The target is an XRE family transcriptional regulator from Eubacteriales.

Target sequence: MQEKRTDELDELLETMKPEQLGDYYKDNKKYMADDKKTFSYYMKDVLANKNLMCTNRKICLKDIYSIAGVSESYGEKILNMEKHTKNRDLILRFCIAGHFLLDEVNRALKLYGMNPLYAKDKRDACFIVAINNRKYELFEIDDMLERQGLKKISKEE

Starting minibinder: FDEDEDYDFKSYFEFNQALVQFDNYLSYQLENGILSKEEIQKLFKIHFKKFIEAYQRLRENNPDEDEDDYDELVDFLEYLVEEYQQ

A model of the two together, with the target as the first chain:
Amino acid sequence: MQEKRTDELDELLETMKPEQLGDYYKDNKKYMADDKKTFSYYMKDVLANKNLMCTNRKICLKDIYSIAGVSESYGEKILNMEKHTKNRDLILRFCIAGHFLLDEVNRALKLYGMNPLYAKDKRDACFIVAINNRKYELFEIDDMLERQGLKKISKEE
Amino acid sequence: FDEDEDYDFKSYFEFNQALVQFDNYLSYQLENGILSKEEIQKLFKIHFKKFIEAYQRLRENNPDEDEDDYDELVDFLEYLVEEYQQ
């Protein structure tokens, strides 16, 4: 999906008068977010790209659901945004299970309507460091969290 | 999963795993035509009542547990109602 940069739209909006808002929506209709489609397509696109780059290891959605600790049916409804969740950790577990890079995780969170990982939040900083060091096993991240007295991310044990 | 199943969970993890197994079981039976929709609804009604009672016992036995973990279980239970109770 070809997207216009948010900073480009921000610049346009800086000087926009309220009466121009209807024209803004009309002129930029293809760039306006459809949260349900955009999130689902993005998650699947990132996974497809990762699978293309690694021929001896494929990450399927079933693996993501299993690692994240949800059933296949429930996982699919969360991924497709047919069922709403406020559980940011669930979305994080999806991204970690899919071996998402930091910018991909933050984009996924934003598309789901959640805050991106924030360096001044102790727990989020742990996730940032883990992802940047390619620590994608939930037990490895749990170790990092526990050493800092922080709540674990996994739903195991 | 029959009427004699007894749910006594010592942790959130055990409870979550039981819900995953139950949903996977019901969806498999329904999708492959092994059980009818009516049979699925009957089975769901029996076991869901047991899950609610098990949830209450888990909360009583673990008063210091993180509320976020319980919220996730509640979300899953609500999903199951939406899927199987209609």
């Amino acid at each position: 999906m070809q997207e216009k940069r948010t900073d480009e739209l921000d610049e346009l909006l800086e000087t926009m008068k309220p009466e121009q808002l209807g024209d803004y929506y009309k002129d930029n209709k293809k760039y306006m977010a459809d949260d349900k489609k955009t999130f689902s397509y993005y998650m699947k696109d990132v996974l497809a790209n990762k699978n293309l780059m690694c021929t001896n290891r494929k990450i399927c959605l079933k693996d993501i659901y299993s690692i994240a600790g949800v059933s296949e049916s429930y996982g699919e409804k969360i991924l497709n945004m047919e069922k709403h969740t406020k559980n940011r950790d669930l979305i994080l577990r999806f991204c970690i299970a899919g071996h998402f890079l930091l910018d991909e995780v933050n984009r996924a969170l934003k598309l789901y309507g959640m805050n991106p990982l924030y360096a001044k939040d102790k727990r989020d900083a742990c996730f940032i460091v883990a992802i940047n060091n390619r620590k994608y096993e939930l037990f490895e991240i749990d170790d990092m969290l526990e050493r800092q007295g922080l709540k674990k991310i996994s739903k195991e044990e | 999963f029959d009427e004699d199943e007894d749910y006594d969970f010592k942790s959130y993890f055990e409870f979550n795993q039981a819900l995953v197994q139950f949903d996977n079981y019901l969806s498999y039976q329904l999708e492959n035509g092994i059980l009818s929709k009516e049979e699925i609804q009957k089975l769901f009604k029996i076991h869901f009542k047991k899950f609610i009672e098990a949830y209450q016992r888990l909360r009583e036995n673990n008063p210091d547990e993180d509320e976020d973990d319980y919220d996730e279980l509640v979300d899953f239970l609500e999903y199951l109602v939406e899927e199987y109770q209609q």

All structures and binding effects here are computed predictions that await experimental confirmation.

## Variant 1

The binder's loop residue Asp66 pairs with target Lys151, while its Glu72, in helix 3, salt-bridges target Arg93 and Lys155 and hydrogen-bonds to Asn87. Do asparagine in place of Asp66 and alanine in place of Glu72 weaken binding?

Prediction: Yes, they do. Asn66 still touches target Lys151, but both positions lose their salt bridges, the likely cost. The start remains the working design until a variant improves on it.

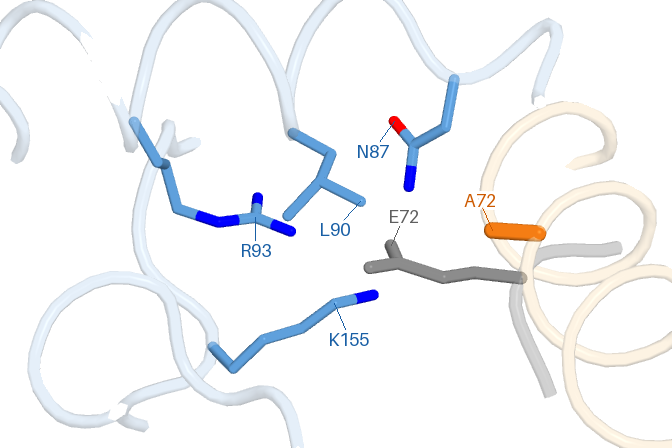
Alanine (orange) in place of binder Glu72 (gray), with target Asn87, Arg93 and Lys155 (blue). The close-ups each come from a single predicted structure, whose polar contacts are dashed; the text follows the consensus of the predictions, so the two can differ.

## Variant 2

In helix 3, binder Asp69 has no steady partner and Phe76 rests against target Tyr74. Is binding better with phenylalanine in place of Asp69 and tyrosine in place of Phe76?

Prediction: No, worse. Phe69 meets target Lys151 and Tyr76 hydrogen-bonds to target Ser71, but binder Glu83 loses its packing against target Lys77. Accommodating the new contacts may shift the helix.

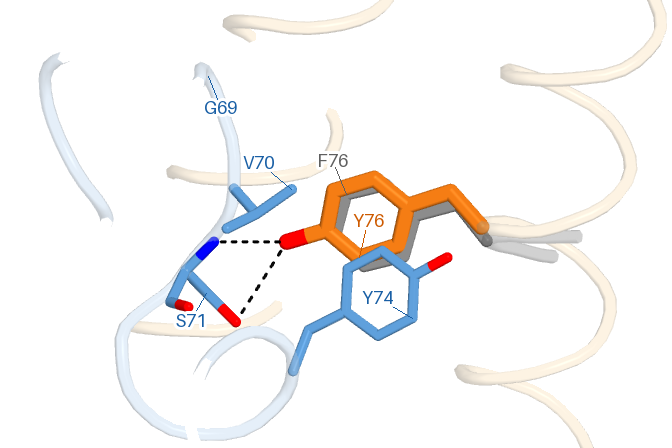
Tyrosine in place of Phe76, with target Ser71 and Tyr74.

## Variant 3

Binder Asp23, in helix 1, hydrogen-bonds to target Ser71, and Glu82, in helix 3, pairs with target Lys83. What happens with lysine in place of Asp23 and leucine in place of Glu82?

Prediction: Binding probably deteriorates sharply. No reliable complex emerges, though removing two acids plausibly suits this lysine-rich surface poorly.

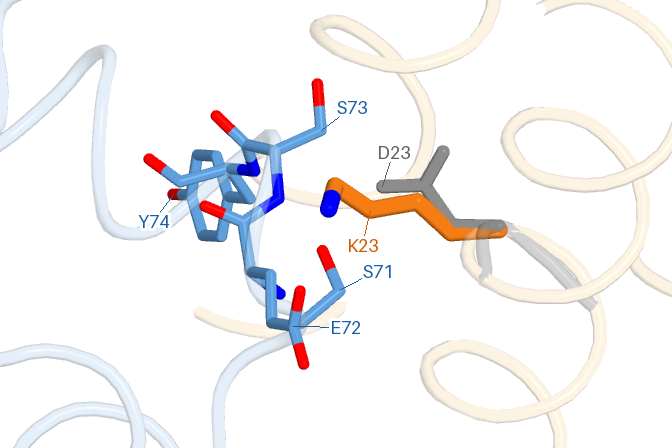
Lysine in place of Asp23, laid onto the earlier pose, with target Ser71 and Ser73.

## Variant 4

Binder Tyr12, in helix 1, lies against target Lys155, which binder Glu72 also engages. Do glutamate in place of Tyr12 and asparagine in place of Glu72 improve binding?

Prediction: No, the variant binds worse. Glu12 pairs with target Lys155, but Asn72 merely touches target Asn87. The new salt bridge apparently cannot replace those lost.

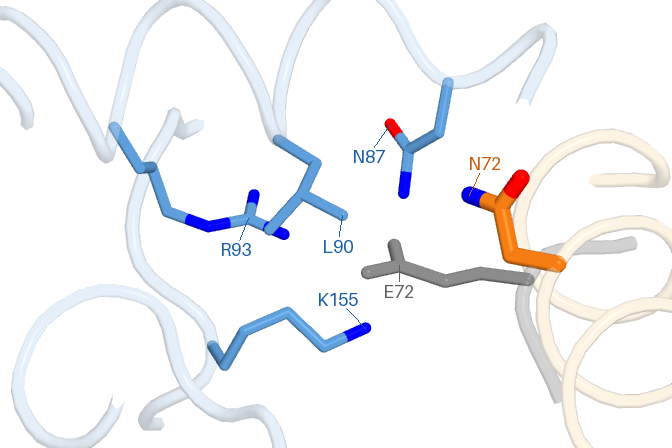
Asparagine in place of Glu72, with target Asn87, Arg93 and Lys155.

## Variant 5

In helix 1, binder Val20 sits against target Val70 and Ser71, and binder Asn24 touches the same serine. Should leucine in place of Val20 and glutamine in place of Asn24 give worse binding than the working design?

Prediction: Yes, far worse. The binder cannot be placed with confidence. Both side chains grow, perhaps crowding a close fit.

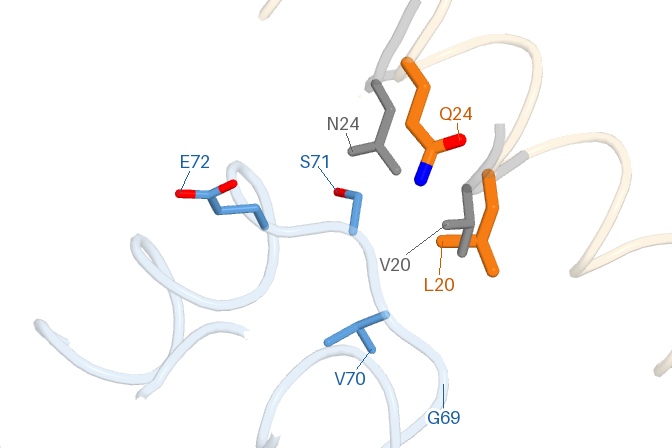
Leucine and glutamine in place of Val20 and Asn24, with target Val70 and Ser71.

## Variant 6

Neither Gln17, in the binder's helix 1, nor Asp69 steadily contacts the target. Is affinity lost with arginine in place of Gln17 and asparagine in place of Asp69?

Prediction: No, affinity is gained. Neither new residue finds a steady partner, so the contacts do not explain it. Both substitutions enter the working design.

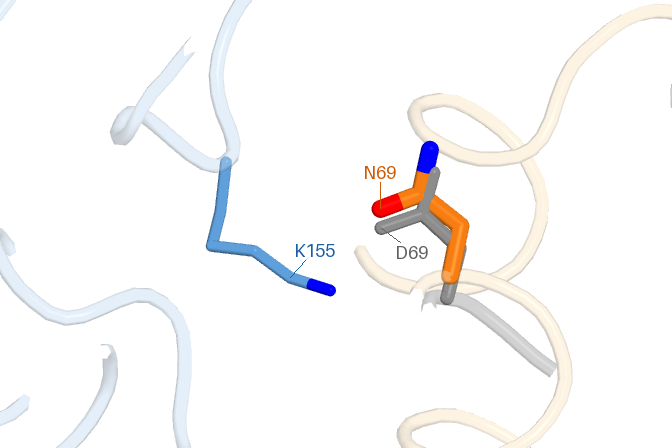
Asparagine in place of Asp69, with target Lys155.

## Variant 7

Binder Phe76 and Tyr79 both lean on target Tyr74 from helix 3. Tyr79 also touches target Lys77 and Lys83 and hydrogen-bonds to Ser73 and the Tyr74 backbone. Do leucine in place of Phe76 and arginine in place of Tyr79 weaken binding?

Prediction: Yes, severely. No dependable binding arrangement appears. Losing both rings and placing a positive charge near lysines are plausible causes.

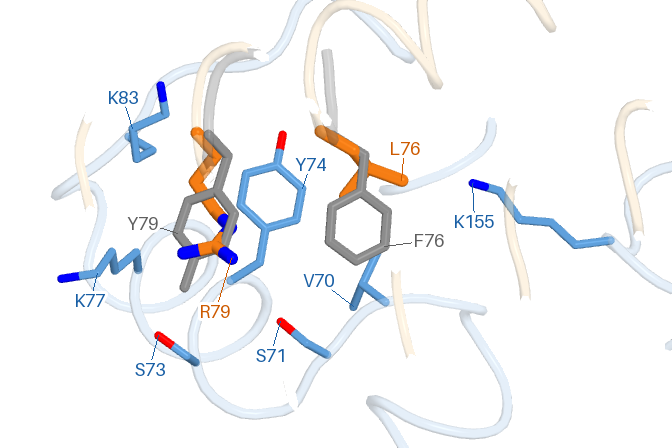
Leucine and arginine in place of Phe76 and Tyr79, with target Tyr74, Lys77 and Lys83.

## Variant 8

At the same positions against target Tyr74, is binding better with histidine in place of Phe76 and phenylalanine in place of Tyr79?

Prediction: No, about the same. Both rings keep their packing, although Tyr79's hydrogen bonds and binder Glu83's bridge to target Lys77 disappear. Aromatic packing seems to matter more than the hydroxyl. The working design stays.

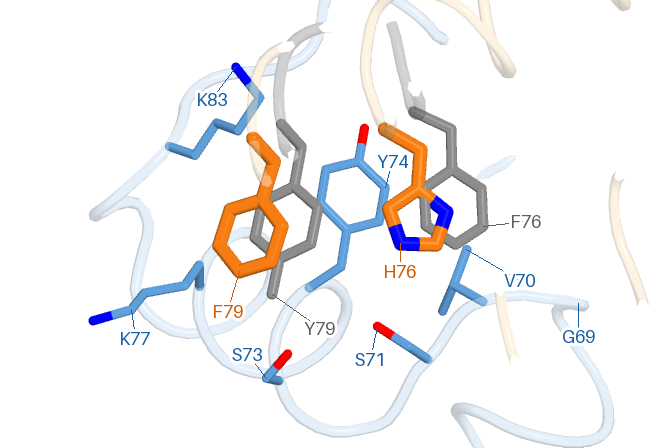
Histidine and phenylalanine in place of Phe76 and Tyr79, with target Ser73, Tyr74 and Lys77.

## Variant 9

Binder Glu72 pairs with target Arg93 and Lys155, and Glu83, further along helix 3, with target Lys77. What happens with glutamine in place of both Glu72 and Glu83?

Prediction: Binding probably deteriorates greatly. Gln72 keeps the hydrogen bond to target Asn87, while Gln83 only grazes the target. Glutamine preserves size, so lost charge is the likely cause.

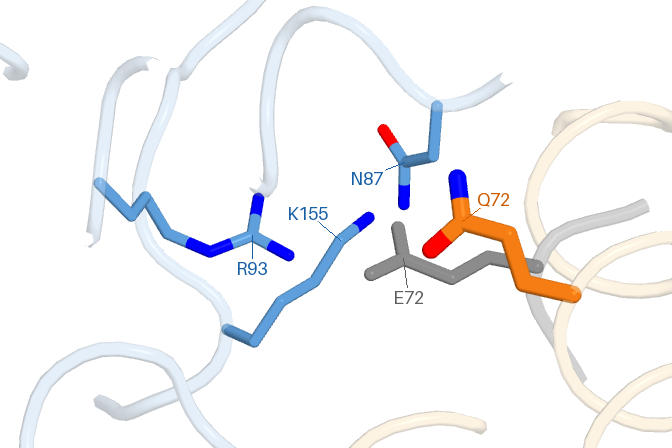
Glutamine in place of Glu72, with target Asn87, Arg93 and Lys155.

## Variant 10

Binder Val20 fits against target Val70 and Ser71, while Ser27, also in helix 1, brushes target Ser73. Do tryptophan in place of Val20 and asparagine in place of Ser27 improve binding?

Prediction: No, it is far worse. Trp20 additionally reaches target Ser66 and binder Asn69 hydrogen-bonds to target Lys155, but Asn27 has no steady partner. The bulky indole may prevent close seating.

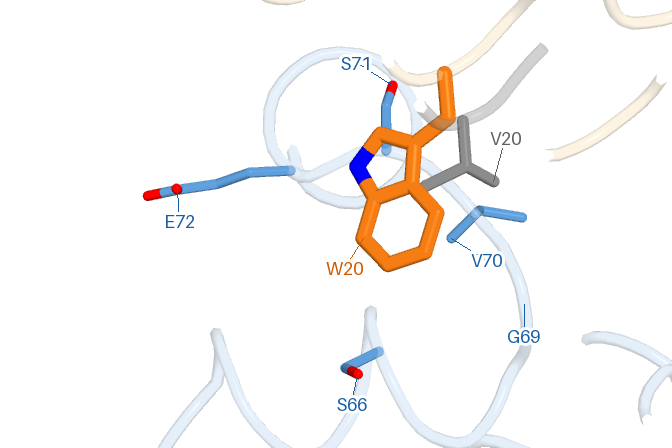
Tryptophan in place of Val20, with target Ser66, Val70 and Ser71.

## Variant 11

The binder's loop residue Ser11 hydrogen-bonds to target Glu157, and its Glu82 now scarcely reaches target Lys83. Should aspartate in place of Ser11 and asparagine in place of Glu82 give worse binding?

Prediction: Yes, worse than the working design. Asp11 sits near target Glu157, probably trading a hydrogen bond for repulsion, and Asn82 makes no lasting contact.

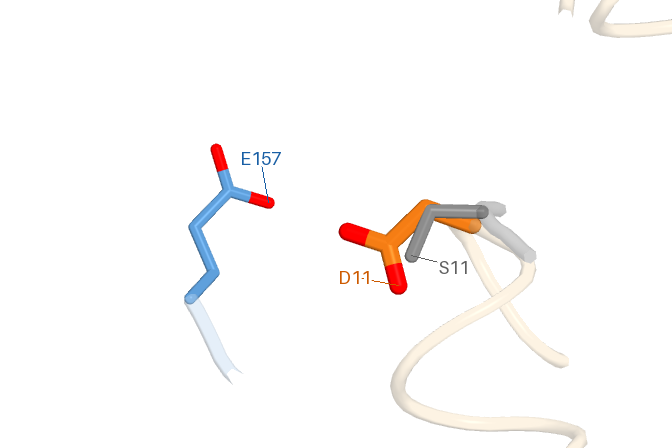
Aspartate in place of Ser11, with target Glu157.

## Variant 12

Binder Asn24 touches target Ser71 and hydrogen-bonds to the backbone of the target's own Glu72. Binder Asp68, in helix 3, pairs with target Lys151. Is affinity lost with valine in place of Asn24 and tryptophan in place of Asp68?

Prediction: Yes, it is. Val24 touches target Ser71 and Trp68 meets target Lys155, but both polar links vanish. Binder Tyr12, Asn16 and Tyr79 also lose contacts, and these losses apparently outweigh a new hydrogen bond from binder Asp75 to target Thr85.

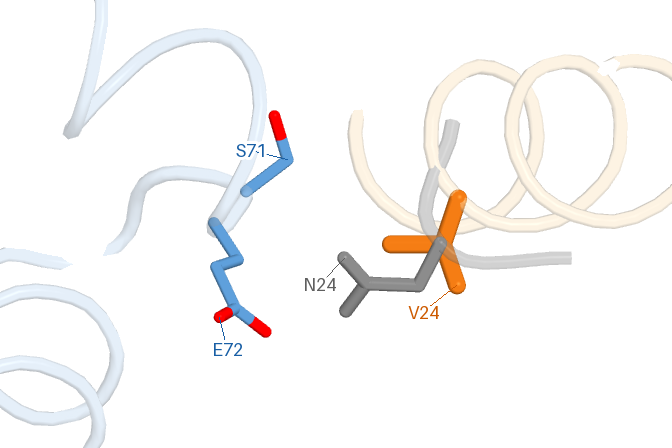
Valine in place of Asn24, with target Ser71 and Glu72.

## Variant 13

Binder Glu72 engages target Asn87, Arg93 and Lys155, while binder Glu82 skims target Lys83. Do aspartate in place of Glu72 and arginine in place of Glu82 weaken binding?

Prediction: Yes, greatly. The shorter Asp72 loses target Arg93, and Arg82 puts positive charge beside target Lys83. Reduced reach and repulsion may both contribute.

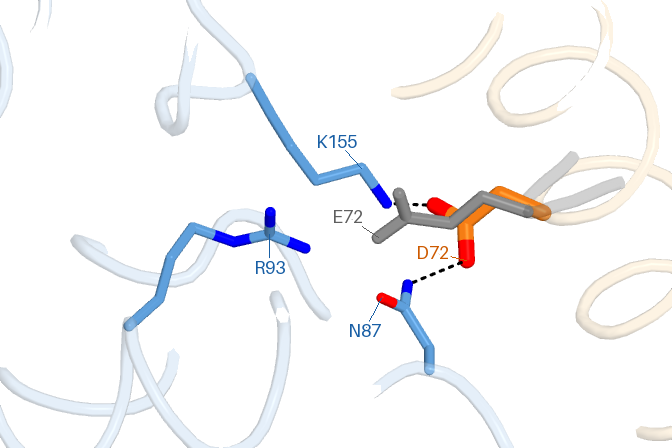
Aspartate in place of binder Glu72, with target Asn87, Arg93 and Lys155.

## Variant 14

Binder Glu14, in helix 1, lies near the like-charged target Glu157, and binder Phe76 against target Tyr74. Is binding better with tyrosine in place of both Glu14 and Phe76?

Prediction: No, worse. Tyr14 rests on target Glu157, and Tyr76 again hydrogen-bonds to target Ser71. Both variants carrying Tyr76 fare worse, suggesting its hydroxyl fits poorly, though neither isolates it.

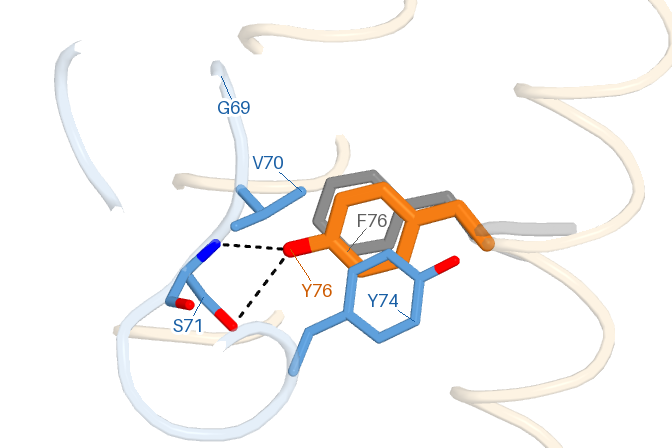
Tyrosine in place of Phe76, with target Val70, Ser71 and Tyr74.

## Variant 15

In helix 1, binder Phe13 covers target Lys155, Glu156 and Glu157, while binder Ser27 hardly reaches target Ser73. What happens with alanine in place of Phe13 and histidine in place of Ser27?

Prediction: Binding probably improves. Ala13 still touches both glutamates, His27 hydrogen-bonds to target Ser73, and binder Phe76 gains contact with target Ser71. Less bulk at one end and more reach at the other may seat the helix better. Both join the working design.

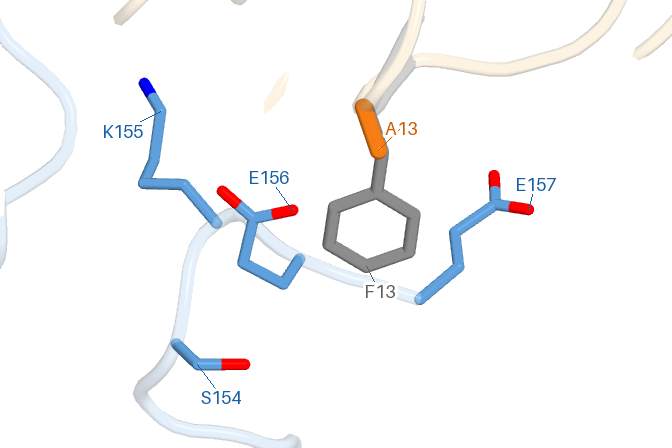
Alanine in place of Phe13, with target Lys155, Glu156 and Glu157.

## Variant 16

Binder Tyr79 nestles among target Ser73, Tyr74, Lys77 and Lys83, the last again paired with binder Glu82. Do glutamate in place of Tyr79 and glutamine in place of Glu82 improve binding?

Prediction: No, it is far worse. Glu79 salt-bridges both lysines, but Gln82 disengages and binder His27 loses its hydrogen bond. Complementary charge seems a poor replacement for the ring.

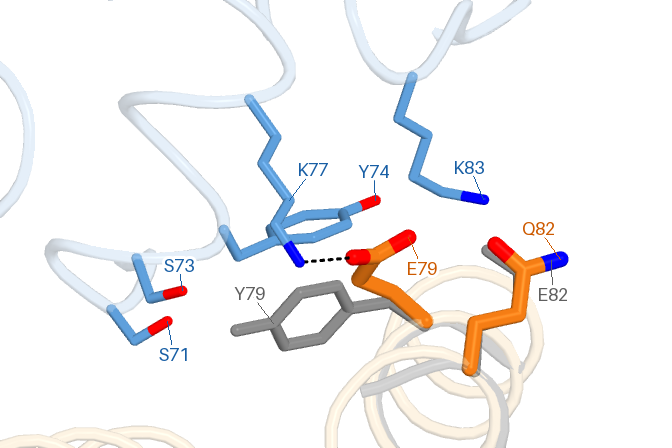
Glutamate and glutamine in place of Tyr79 and Glu82, with target Tyr74, Lys77 and Lys83.

## Variant 17

Binder Arg17 now pairs with target Glu156, and binder Val20 still meets target Val70 and Ser71. Should leucine in place of both Arg17 and Val20 give worse binding than the working design?

Prediction: Yes, far worse. Leu17 loses the salt bridge, Leu20 extends to target Gly69, and binder Tyr12, Ala13 and Asn16 all lose contacts. Extra bulk at position 20 may again displace helix 1.

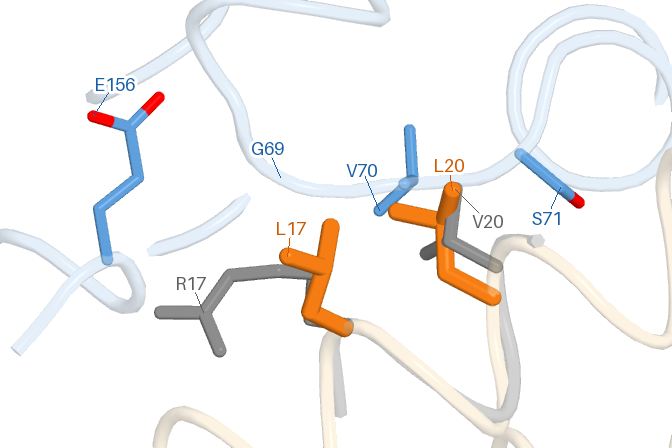
Leucine in place of Arg17 and Val20, with target Gly69, Val70 and Glu156.

## Variant 18

Binder Ala18, in helix 1, has no steady partner, and Asp75, in helix 3, only grazes target Tyr74, Lys83 and Thr85. Is affinity lost with serine in place of Ala18 and glutamate in place of Asp75?

Prediction: No, it rises. Glu75 hydrogen-bonds to target Thr85 and the Lys86 backbone, while Ser18 stays unengaged. Glutamate's longer reach is a plausible reason, though not tested alone. Both substitutions are kept.

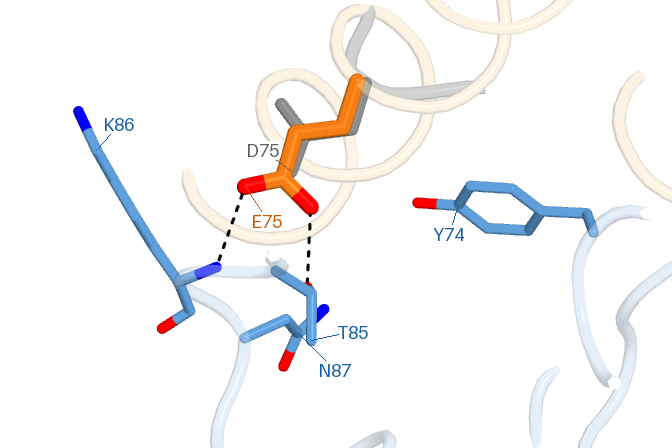
Glutamate in place of Asp75, with target Thr85 and Lys86.

## What the target wants

Variant 18 is the best design, predicted to bind far better than the start. It carries the new residues Ala13, Arg17, Ser18, His27, Asn69 and Glu75.

Final sequence: FDEDEDYDFKSYAEFNRSLVQFDNYLHYQLENGILSKEEIQKLFKIHFKKFIEAYQRLRENNPDEDEDNYDELVEFLEYLVEEYQQ

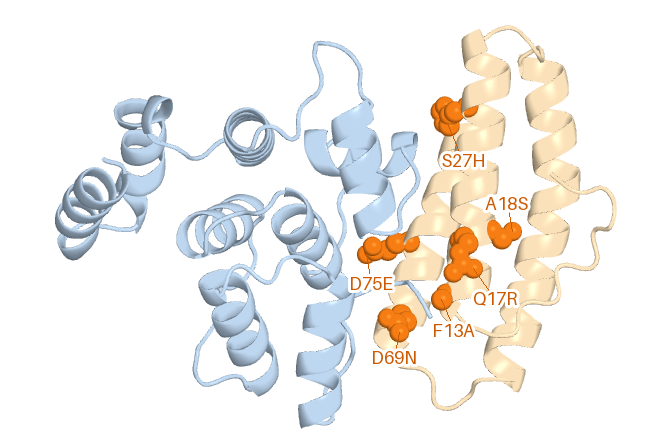
The final complex, with the target pale blue, the binder pale orange and substituted side chains as orange spheres.

On and just before helix 3, the predictions favor acids facing the target's basic residues: Glu72 reaching Arg93 and Lys155, Asp66 and Asp68 beside Lys151, Glu82 beside Lys83, and Glu83 beside Lys77. They also favor Glu75 at target Thr85 and aromatic rings at 76 and 79 against target Tyr74. On helix 1, they favor compact Val20, polar Asp23, Asn24 and His27 along target Ser71 to Ser73, and small Ala13 and positive Arg17 near target Glu156.

Because substitutions come in pairs, individual roles remain inferences. Still, the predictions argue against enlarging binder Val20, shortening or neutralizing its Glu72, removing the ring at 79, placing tyrosine at 76, or introducing like charges across the interface.